The target is a LysM domain-containing protein from Selenomonadaceae, possibly just one domain of it: MVGIAAISIGLTSRPAADTHLVEITYTVQPGDTWWSIVEHFRDMDADDRYIFDYKHEMEQLNGGIDTGNLTPGQTLRIQYRAKN

The starting antibody Fv, with its heavy chain (HC) and light chain (LC) each numbered sequentially: VH: EVQLQESGPSLVKPSQTLSLTCSVTGDSIKNKGNSWIRKFPGNKLEYMGYINYEDNTYYHPSLKSRISITRDTSKNQYYLQLNSVTTEDTATYYCASVKLDVWGAGTTVTVSS VL: DIVLTQSPATLSVTPGDSVSLSCRASQSIEHNLHWYQQKSHESPRLLIKYASTRLSGIPSRFSGSGSGTDFTLSINSVETEDFGMYFCQQYYSEPLTFGGGTKLEIK

Modelled complex:
């Protein structure tokens, strides 16, 4: 049997998953704010996460970035869960 | 189609504990969170709190000493407990998805002696 | 707490009229403003998320606009099923808060 490629399914202490983790590199666009980016990707997130939990997780993923000083062209790591 | 339905007593005496159940059909709650909201007489809405899929909770600061939100994934249910109620807790209580885009029908609770 | 102030408290209109409902935030909430409709004896229904994004299945006569502190829900040519309460809500800062509502009623 060929195993699924090594994209992690959210494995830590979660129930058997019907979703999988997606990570992308997002390039900040003119006019973006931290909140506008977070809102957009939380809407895509299949786990129906509370917005402030999702925001915190994304901040941690980016090393606690200075959310007040995003620069167009800056890259961010973004994760969300997608349905299998 | 996901559906939420609140159940519990319609009348509770002051100083008692209000206990409500949110029953979910049409999907598993294992990977989902849930919110509780209430609407007072006069149409004022108050967000009470939530529970996420990891059983972490947030409670409105004004309720934090009296509120408990829990769930049982084997029964596909969420629960609200509000201790030491007063007449000011008379409201219609709703359970809803964490994004607030799916709501139950609501259950009206009167706190009266 | 972020206070959302809705005005007017009541709008009395005839079907076919076009109306605008106002929601003002006590501080900038960027685009994090969401609109709900609640008809008599029903639960709230989300109409507009993030100030201007209409949910699937919501009639095109509903539209939202605004950013920062001043937001508007517009209903172009009110229909009889539109009468009821309208609430705005923010997800910008905890605690999550709702406006006091605008009642849309038949004249």
């Amino acid at each position: 049997m060929v195993g699924i490629a090594a994209i992690s399914i959210g494995l830590t202490s979660r129930p058997a998953a019907d979703t999988h983790l997606v990570e992308i590199t997002y390039t900040v666009q003119p006019g973006d704010t931290w909140w506008s980016i977070v809102e957009h990707f939380r809407d895509m997130d299949a786990d129906d996460r509370y917005i402030f939990d999702y925001k915190h997780e994304m901040e941690q993923l980016n090393g606690g970035i200075d959310t007040g000083n995003l620069t167009p062209g800056q890259t961010l790591r973004i994760q969300y869960r997608a349905k299998n | 189609e996901v559906q939420l339905q609140e159940s519990g007593p319609s009348l509770v005496k002051p100083s008692q504990t209000l206990s409500l159940t949110c029953s979910v059909t049409g999907d598993s709650i294992k990977n989902k969170g849930n919110s509780w909201i209430r609407k007072f007489p006069g149409n004022k809405l108050e967000y009470m709190g939530y529970i996420n899929y990891e059983d972490n909770t947030y409670y409105h600061p004004s309720l934090k000493s009296r509120i408990s939100i829990t769930r049982d994934t084997s029964k596909n249910q969420y629960y609200l407990q509000l201790n030491s109620v007063t007449t000011e807790d008379t409201a219609t209580y709703y359970c809803a998805s964490v994004k607030l885009d799916v709501w139950g029908a609501g259950t009206t609770v009167t706190v009266s002696s | 707490d972020i206070v959302l102030t809705q005005s007017p408290a009541t709008l009395s209109v005839t079907p076919g009229d076009s109306v605008s409902l106002s929601c003002r935030a006590s501080q900038s909430i960027e685009h994090n403003l969401h609109w709900y409709q609640q008809k008599s004896h029903e639960s709230p229904r989300l109409l507009i998320k993030y100030a201007s994004t209409r949910l699937s299945g919501i009639p095109s006569r509903f539209s939202g606009s605004g950013s920062g502190t001043d937001f508007t829900l517009s209903i172009n040519s009110v229909e009889t099923e539109d009468f009821g309460m309208y609430f705005c809500q923010q997800y910008y800062s905890e605690p999550l808060t709702f406006g006091g509502g605008t009642k849309l009623e038949i004249k």

All structures and binding effects described here are computed, and none has been measured.

## Variant 1: LC S93W and E94L

Pairing LC S93W with LC E94L, both in CDR-L3, has a strongly negative predicted effect. Originally, S93 only grazes target F52, while E94 hydrogen-bonds to target Y50 and rests against both rings. The variant cannot be placed reliably on the target. Leucine cannot make that hydrogen bond and tryptophan adds considerable bulk, so either could be responsible.

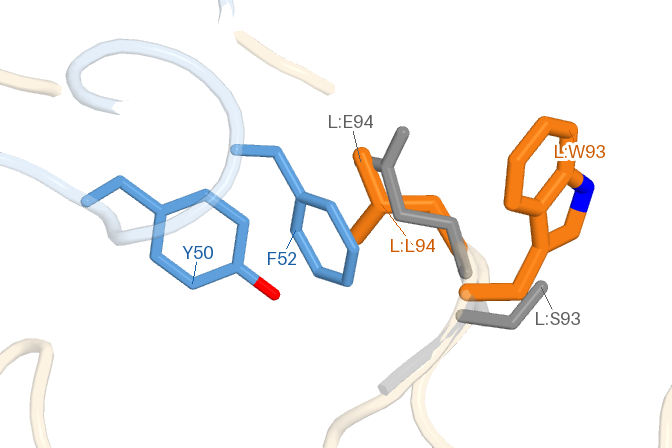
LC E94L and S93W with target Y50 and F52, showing old side chains in gray, new ones in orange and target residues in blue. Dashes in these pictures mark polar contacts in a single prediction; some don't hold up in repeat predictions, and the text doesn't count them.

## Variant 2: LC S93A

LC S93A is predicted to be neutral. Alanine brushes target F52 just as serine does, and a hydrogen bond from LC N32 to target E39 disappears at no evident cost. The serine hydroxyl seems dispensable. The starting design remains the current lead.

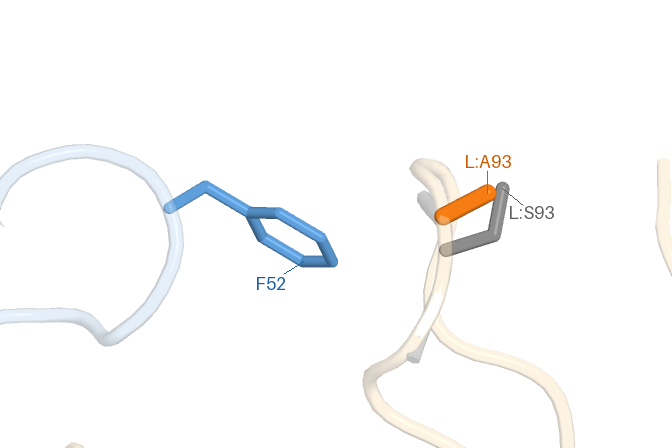
LC S93A beside target F52.

## Variant 3: HC K99D

The calculation disfavors HC K99D. This CDR-H3 lysine lies against target R42 and D48, close enough to the arginine that reversing its charge might look attractive. With aspartate, however, no dependable binding mode emerges. The surrounding target surface is acidic (D43, D45, D48), which probably makes a short carboxylate a poor fit.

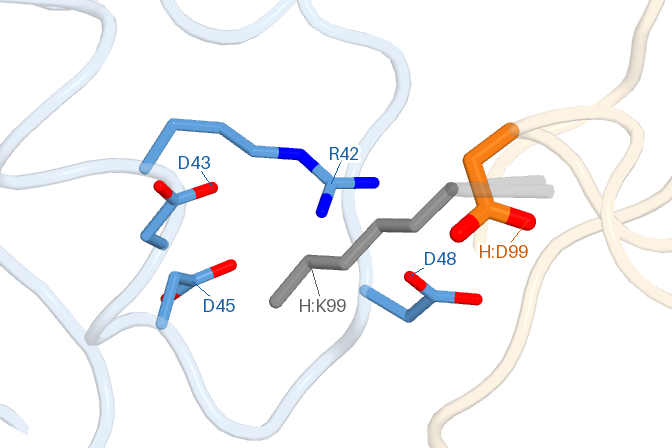
HC K99D with target R42, D43, D45 and D48.

## Variant 4: HC Y53W and LC L96I

Together, HC Y53W and LC L96I come out ahead in the prediction. In CDR-H2, tyrosine contacts target loop residues R14, D47 and R49; tryptophan gives up R49 but adds a hydrogen bond to D47. In CDR-L3, isoleucine keeps leucine's contact with target F52 and releases target Y50, which HC Y58 now meets.

Elsewhere, HC V98 reaches target D48, and HC K99 hydrogen-bonds to the backbone of target D43 without its earlier close charge pairing with R42. LC E30 loses its hydrogen bond to target T33 and its contact with W35. The credit cannot be divided between the changes, and both enter the current lead.

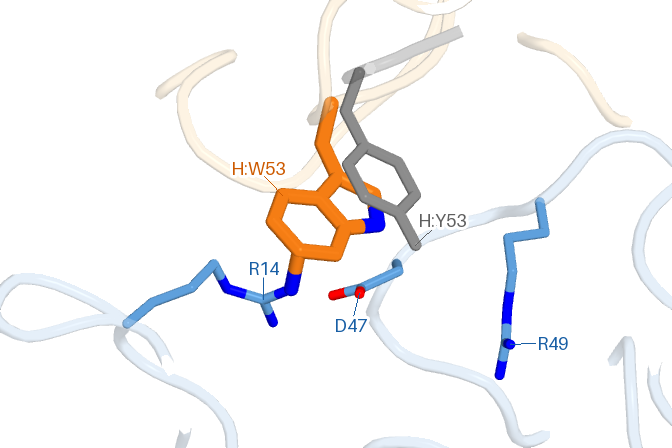
HC Y53W with target R14, D47 and R49.

## Variant 5: HC Y58W

HC Y58W, in CDR-H2, is predicted to be harmless. Tyrosine sits against target Y50, whereas the larger indole only skims it. The extra aromatic surface adds nothing apparent, and the current lead stands.

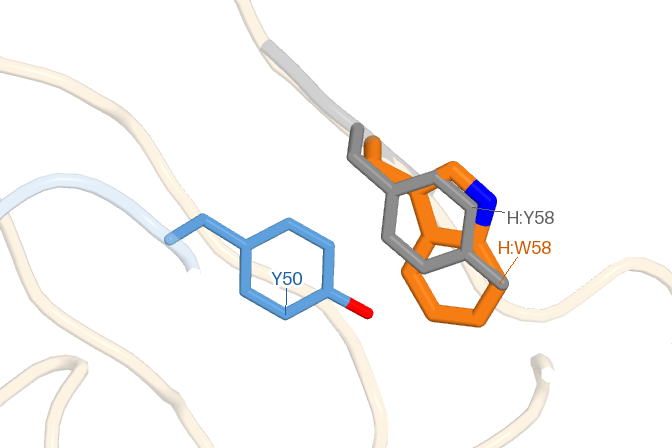
HC Y58W next to target Y50.

## Variant 6: HC Y58I

With HC Y58I, the prediction is again essentially unchanged. Isoleucine makes no persistent target contact, so the tyrosine's contact with target Y50 appears optional, perhaps because other binder residues also surround that ring. Tyrosine stays.

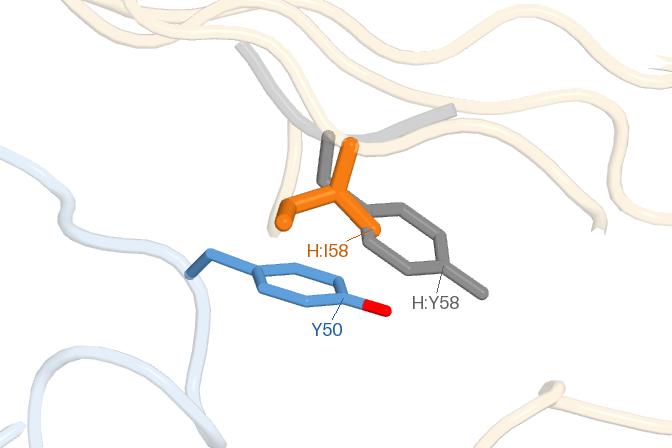
HC Y58I next to target Y50.

## Variant 7: HC N34F

The predicted effect of HC N34F is positive. Neither side chain at this CDR-H1 position makes lasting contact with the target. The differences appear on the other chain: LC H31 now touches and hydrogen-bonds to target E39, and LC Y50 hydrogen-bonds to target D43 while leaving S36. Phenylalanine may alter packing within the Fv and so adjust how the loops are presented, but that is an inference. It joins the current lead.

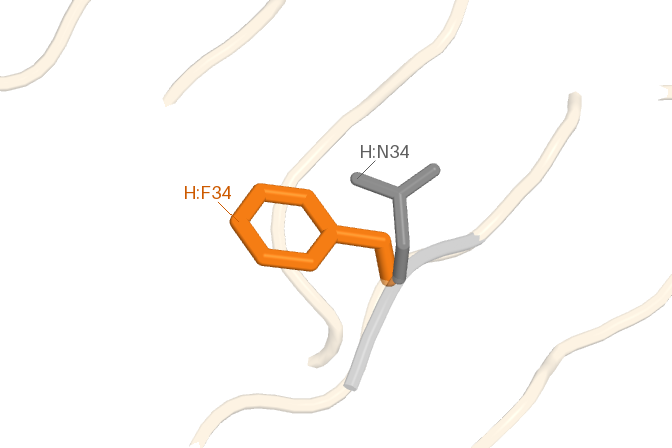
HC N34F, with the old binder laid onto the new pose and no target residue near enough to draw.

## Variant 8: LC Y91L

LC Y91L is predicted to be deleterious. This CDR-L3 tyrosine fits against target W35, E39 and I51 and hydrogen-bonds to E39. Leucine makes only glancing contact with W35, I51 and F52. The LC H31 contacts with target E39 and the LC Y50 bond to target D43 also vanish. The site seems to need both the ring's reach and its polar tip.

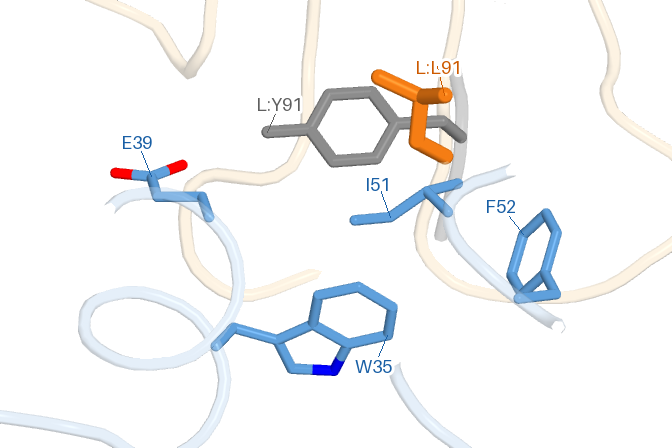
LC Y91L among target W35, E39, I51 and F52.

## Variant 9: HC E54I

HC E54I falls behind in the prediction. The CDR-H2 glutamate only brushes target G10, and isoleucine has no regular partner. Farther away, LC H31 leaves target E39 and LC Y50 loses its packing against target D43. The local contacts do not explain the penalty.

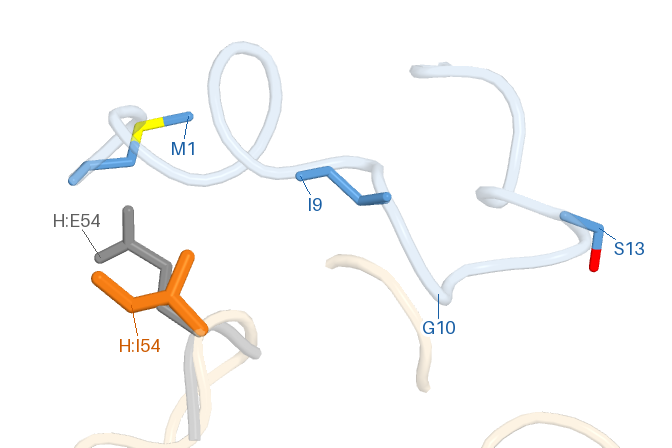
HC E54I near target M1, I9, G10 and S13.

## Variant 10: LC Y50D

LC Y50D, in CDR-L2, is predicted to be harmful. Tyrosine lies across target E39 and D43 on a helix, hydrogen-bonding to D43. Aspartate forfeits these interactions and puts a negative charge close to E39, so repulsion likely compounds the lost packing. HC W53 also slips off target R14, and LC H31 loses its packing against E39.

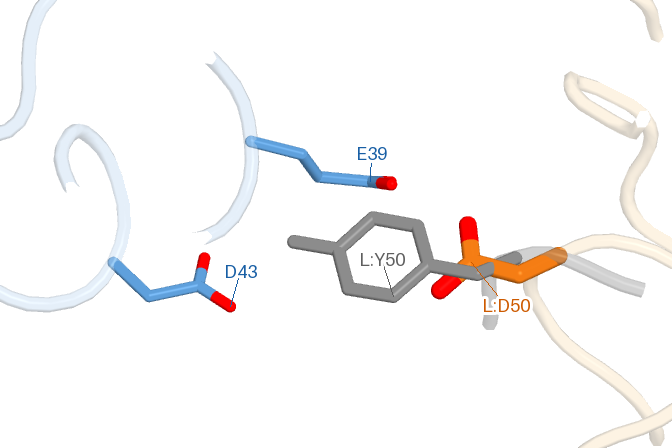
LC Y50D facing target E39 and D43.

## Variant 11: LC Y92N

LC Y92N is disfavored by the calculation. In this background, both tyrosine and asparagine only lightly touch target W35 and F52. LC Y50 gains contacts with target T33, W35 and S36, but HC K32 loses a salt bridge to target D48 and LC H31 leaves target E39. The ring may help position CDR-L3, though its own contacts offer little explanation.

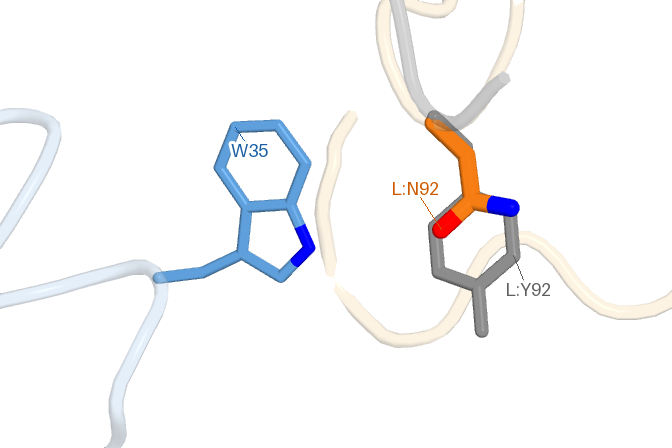
LC Y92N beside target W35.

## Variant 12: HC W53Y and LC I96L

Restoring the original residues with HC W53Y and LC I96L has a negative predicted effect. Tyrosine actually makes more contacts than tryptophan, adding target R49 and a hydrogen bond to R14, while leucine meets target F52 as isoleucine does. LC Y50 gains target S36, but its bond to D43 goes, as do the LC H31 contacts with target E39. The tryptophan and isoleucine pair therefore remains preferable alongside HC F34, for reasons the local contacts leave unclear.

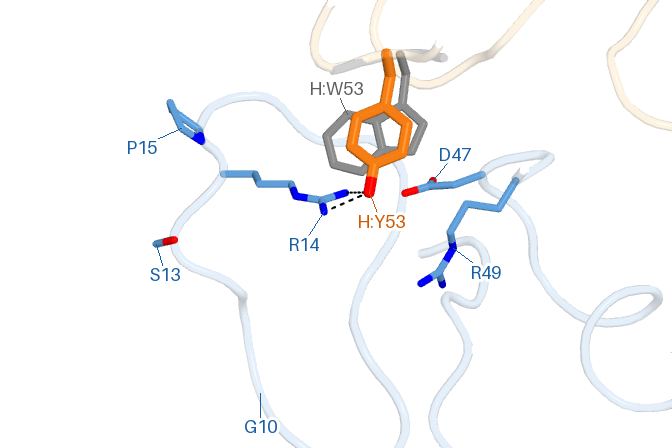
HC W53Y with target G10, S13, R14, P15, D47 and R49.

## Variant 13: HC G33A and LC I96L

The combination of HC G33A and LC I96L comes out behind in the prediction. The CDR-H1 glycine grazes target D47 and D48, whereas alanine has no consistent contact; leucine again keeps target F52. LC H31 loses target E39, and LC N32 loses target W35. Leucine is shared with the previous variant, which casts suspicion on it, but losing glycine's backbone freedom could also matter.

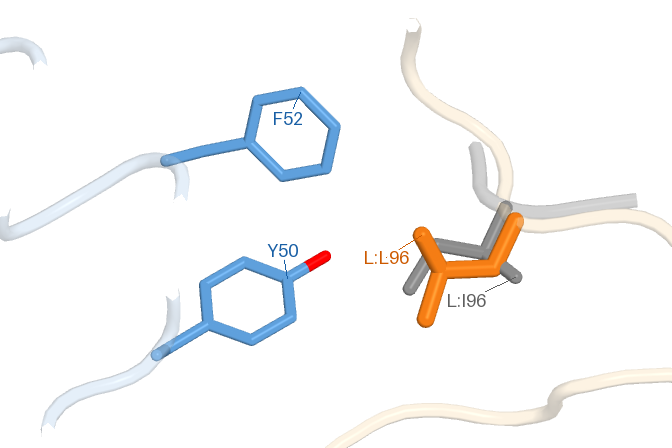
LC I96L with target Y50 and F52.

## Variant 14: LC E94F

LC E94F is predicted to be severely deleterious. Glutamate hydrogen-bonds to target Y50 and lies against Y50 and F52; with phenylalanine, no trustworthy complex is obtained. This time the change is isolated, and it echoes the variant containing E94L. Despite its aromatic neighbors, the position appears to need a polar group that can accept the target tyrosine's hydrogen bond.

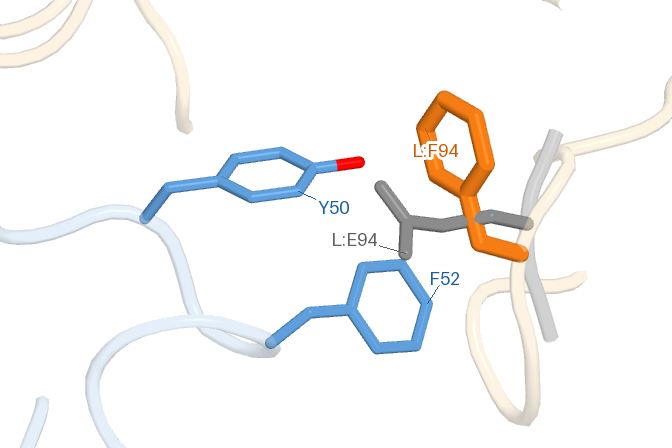
LC E94F with target Y50 and F52.

## Variant 15: HC Y50I and W53N

HC Y50I together with HC W53N is predicted to be neutral. Isoleucine preserves the contact with target Y50, while asparagine trades tryptophan's packing on target R14 and D47 for faint contact with D47 and R49. HC Y47 leaves target Y50, but HC N52 and Y58 form hydrogen bonds to target D53, possibly compensating. Tryptophan at 53 is thus not indispensable, although the current lead keeps both aromatics.

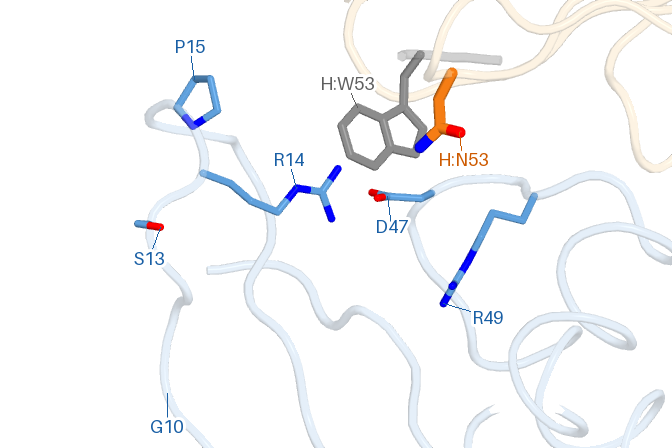
HC W53N with target G10, S13, R14, P15, D47 and R49.

## Variant 16: LC N32P

LC N32P, in CDR-L1, is predicted to be beneficial. Proline rests against target W35, as asparagine does. LC Y50 gains packing against target W35 and S36 and a hydrogen bond to the S36 backbone, giving up its bond to D43. LC H31 leaves target E39, so that contact, also lost in several disfavored variants, is not essential. Proline plausibly stiffens the loop and offers the indole a nonpolar face. The change is kept.

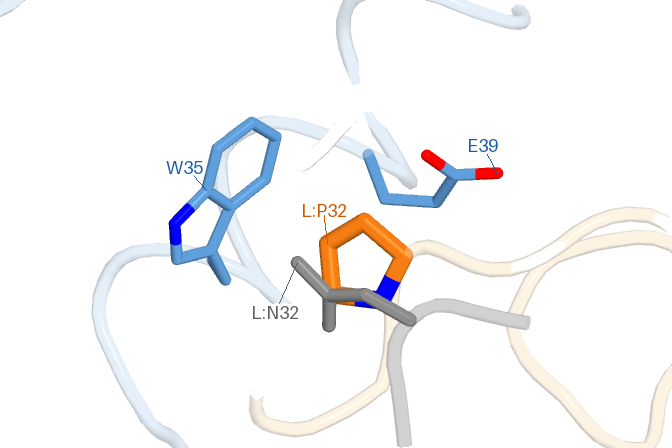
LC N32P with target W35 and E39.

## What the target wants

The best design carries HC N34F and Y53W with LC N32P and L96I. It comes out far ahead of the start in the prediction, with a confidently modelled interface: VH: EVQLQESGPSLVKPSQTLSLTCSVTGDSIKNKGFSWIRKFPGNKLEYMGYINWEDNTYYHPSLKSRISITRDTSKNQYYLQLNSVTTEDTATYYCASVKLDVWGAGTTVTVSS VL: DIVLTQSPATLSVTPGDSVSLSCRASQSIEHPLHWYQQKSHESPRLLIKYASTRLSGIPSRFSGSGSGTDFTLSINSVETEDFGMYFCQQYYSEPITFGGGTKLEIK

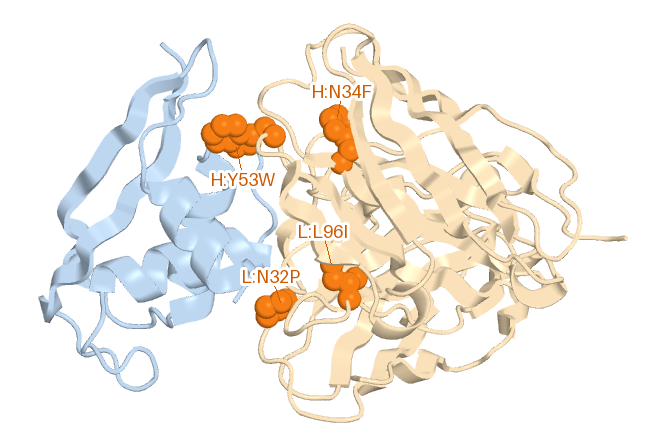
The final complex, with the target pale blue, the binder pale orange and side chains that differ from the start as orange spheres.

Around target Y50 and F52, the predictions favor glutamate at LC 94 as a hydrogen-bond partner, with nonpolar support from HC Y47, Y50 and V98 and LC I96. Along the helix bearing target W35, S36 and E39, they favor tyrosines at LC 50 and 91, which both pack and hydrogen-bond, with proline at LC 32 and tyrosine at LC 92. Lysines suit the acidic stretch: LC K49 forms a salt bridge with target D43, HC K32 meets D48, and HC K99 lies against R42.

The calculation also prefers phenylalanine at HC 34, away from direct contact, and HC W53 paired with LC I96. There is latitude at HC 58 and for alanine at LC 93. The predictions argue against carboxylates at HC 99 or LC 50, smaller replacements for LC Y91 or Y92, isoleucine at HC 54 and, above all, a hydrophobic residue in place of LC E94.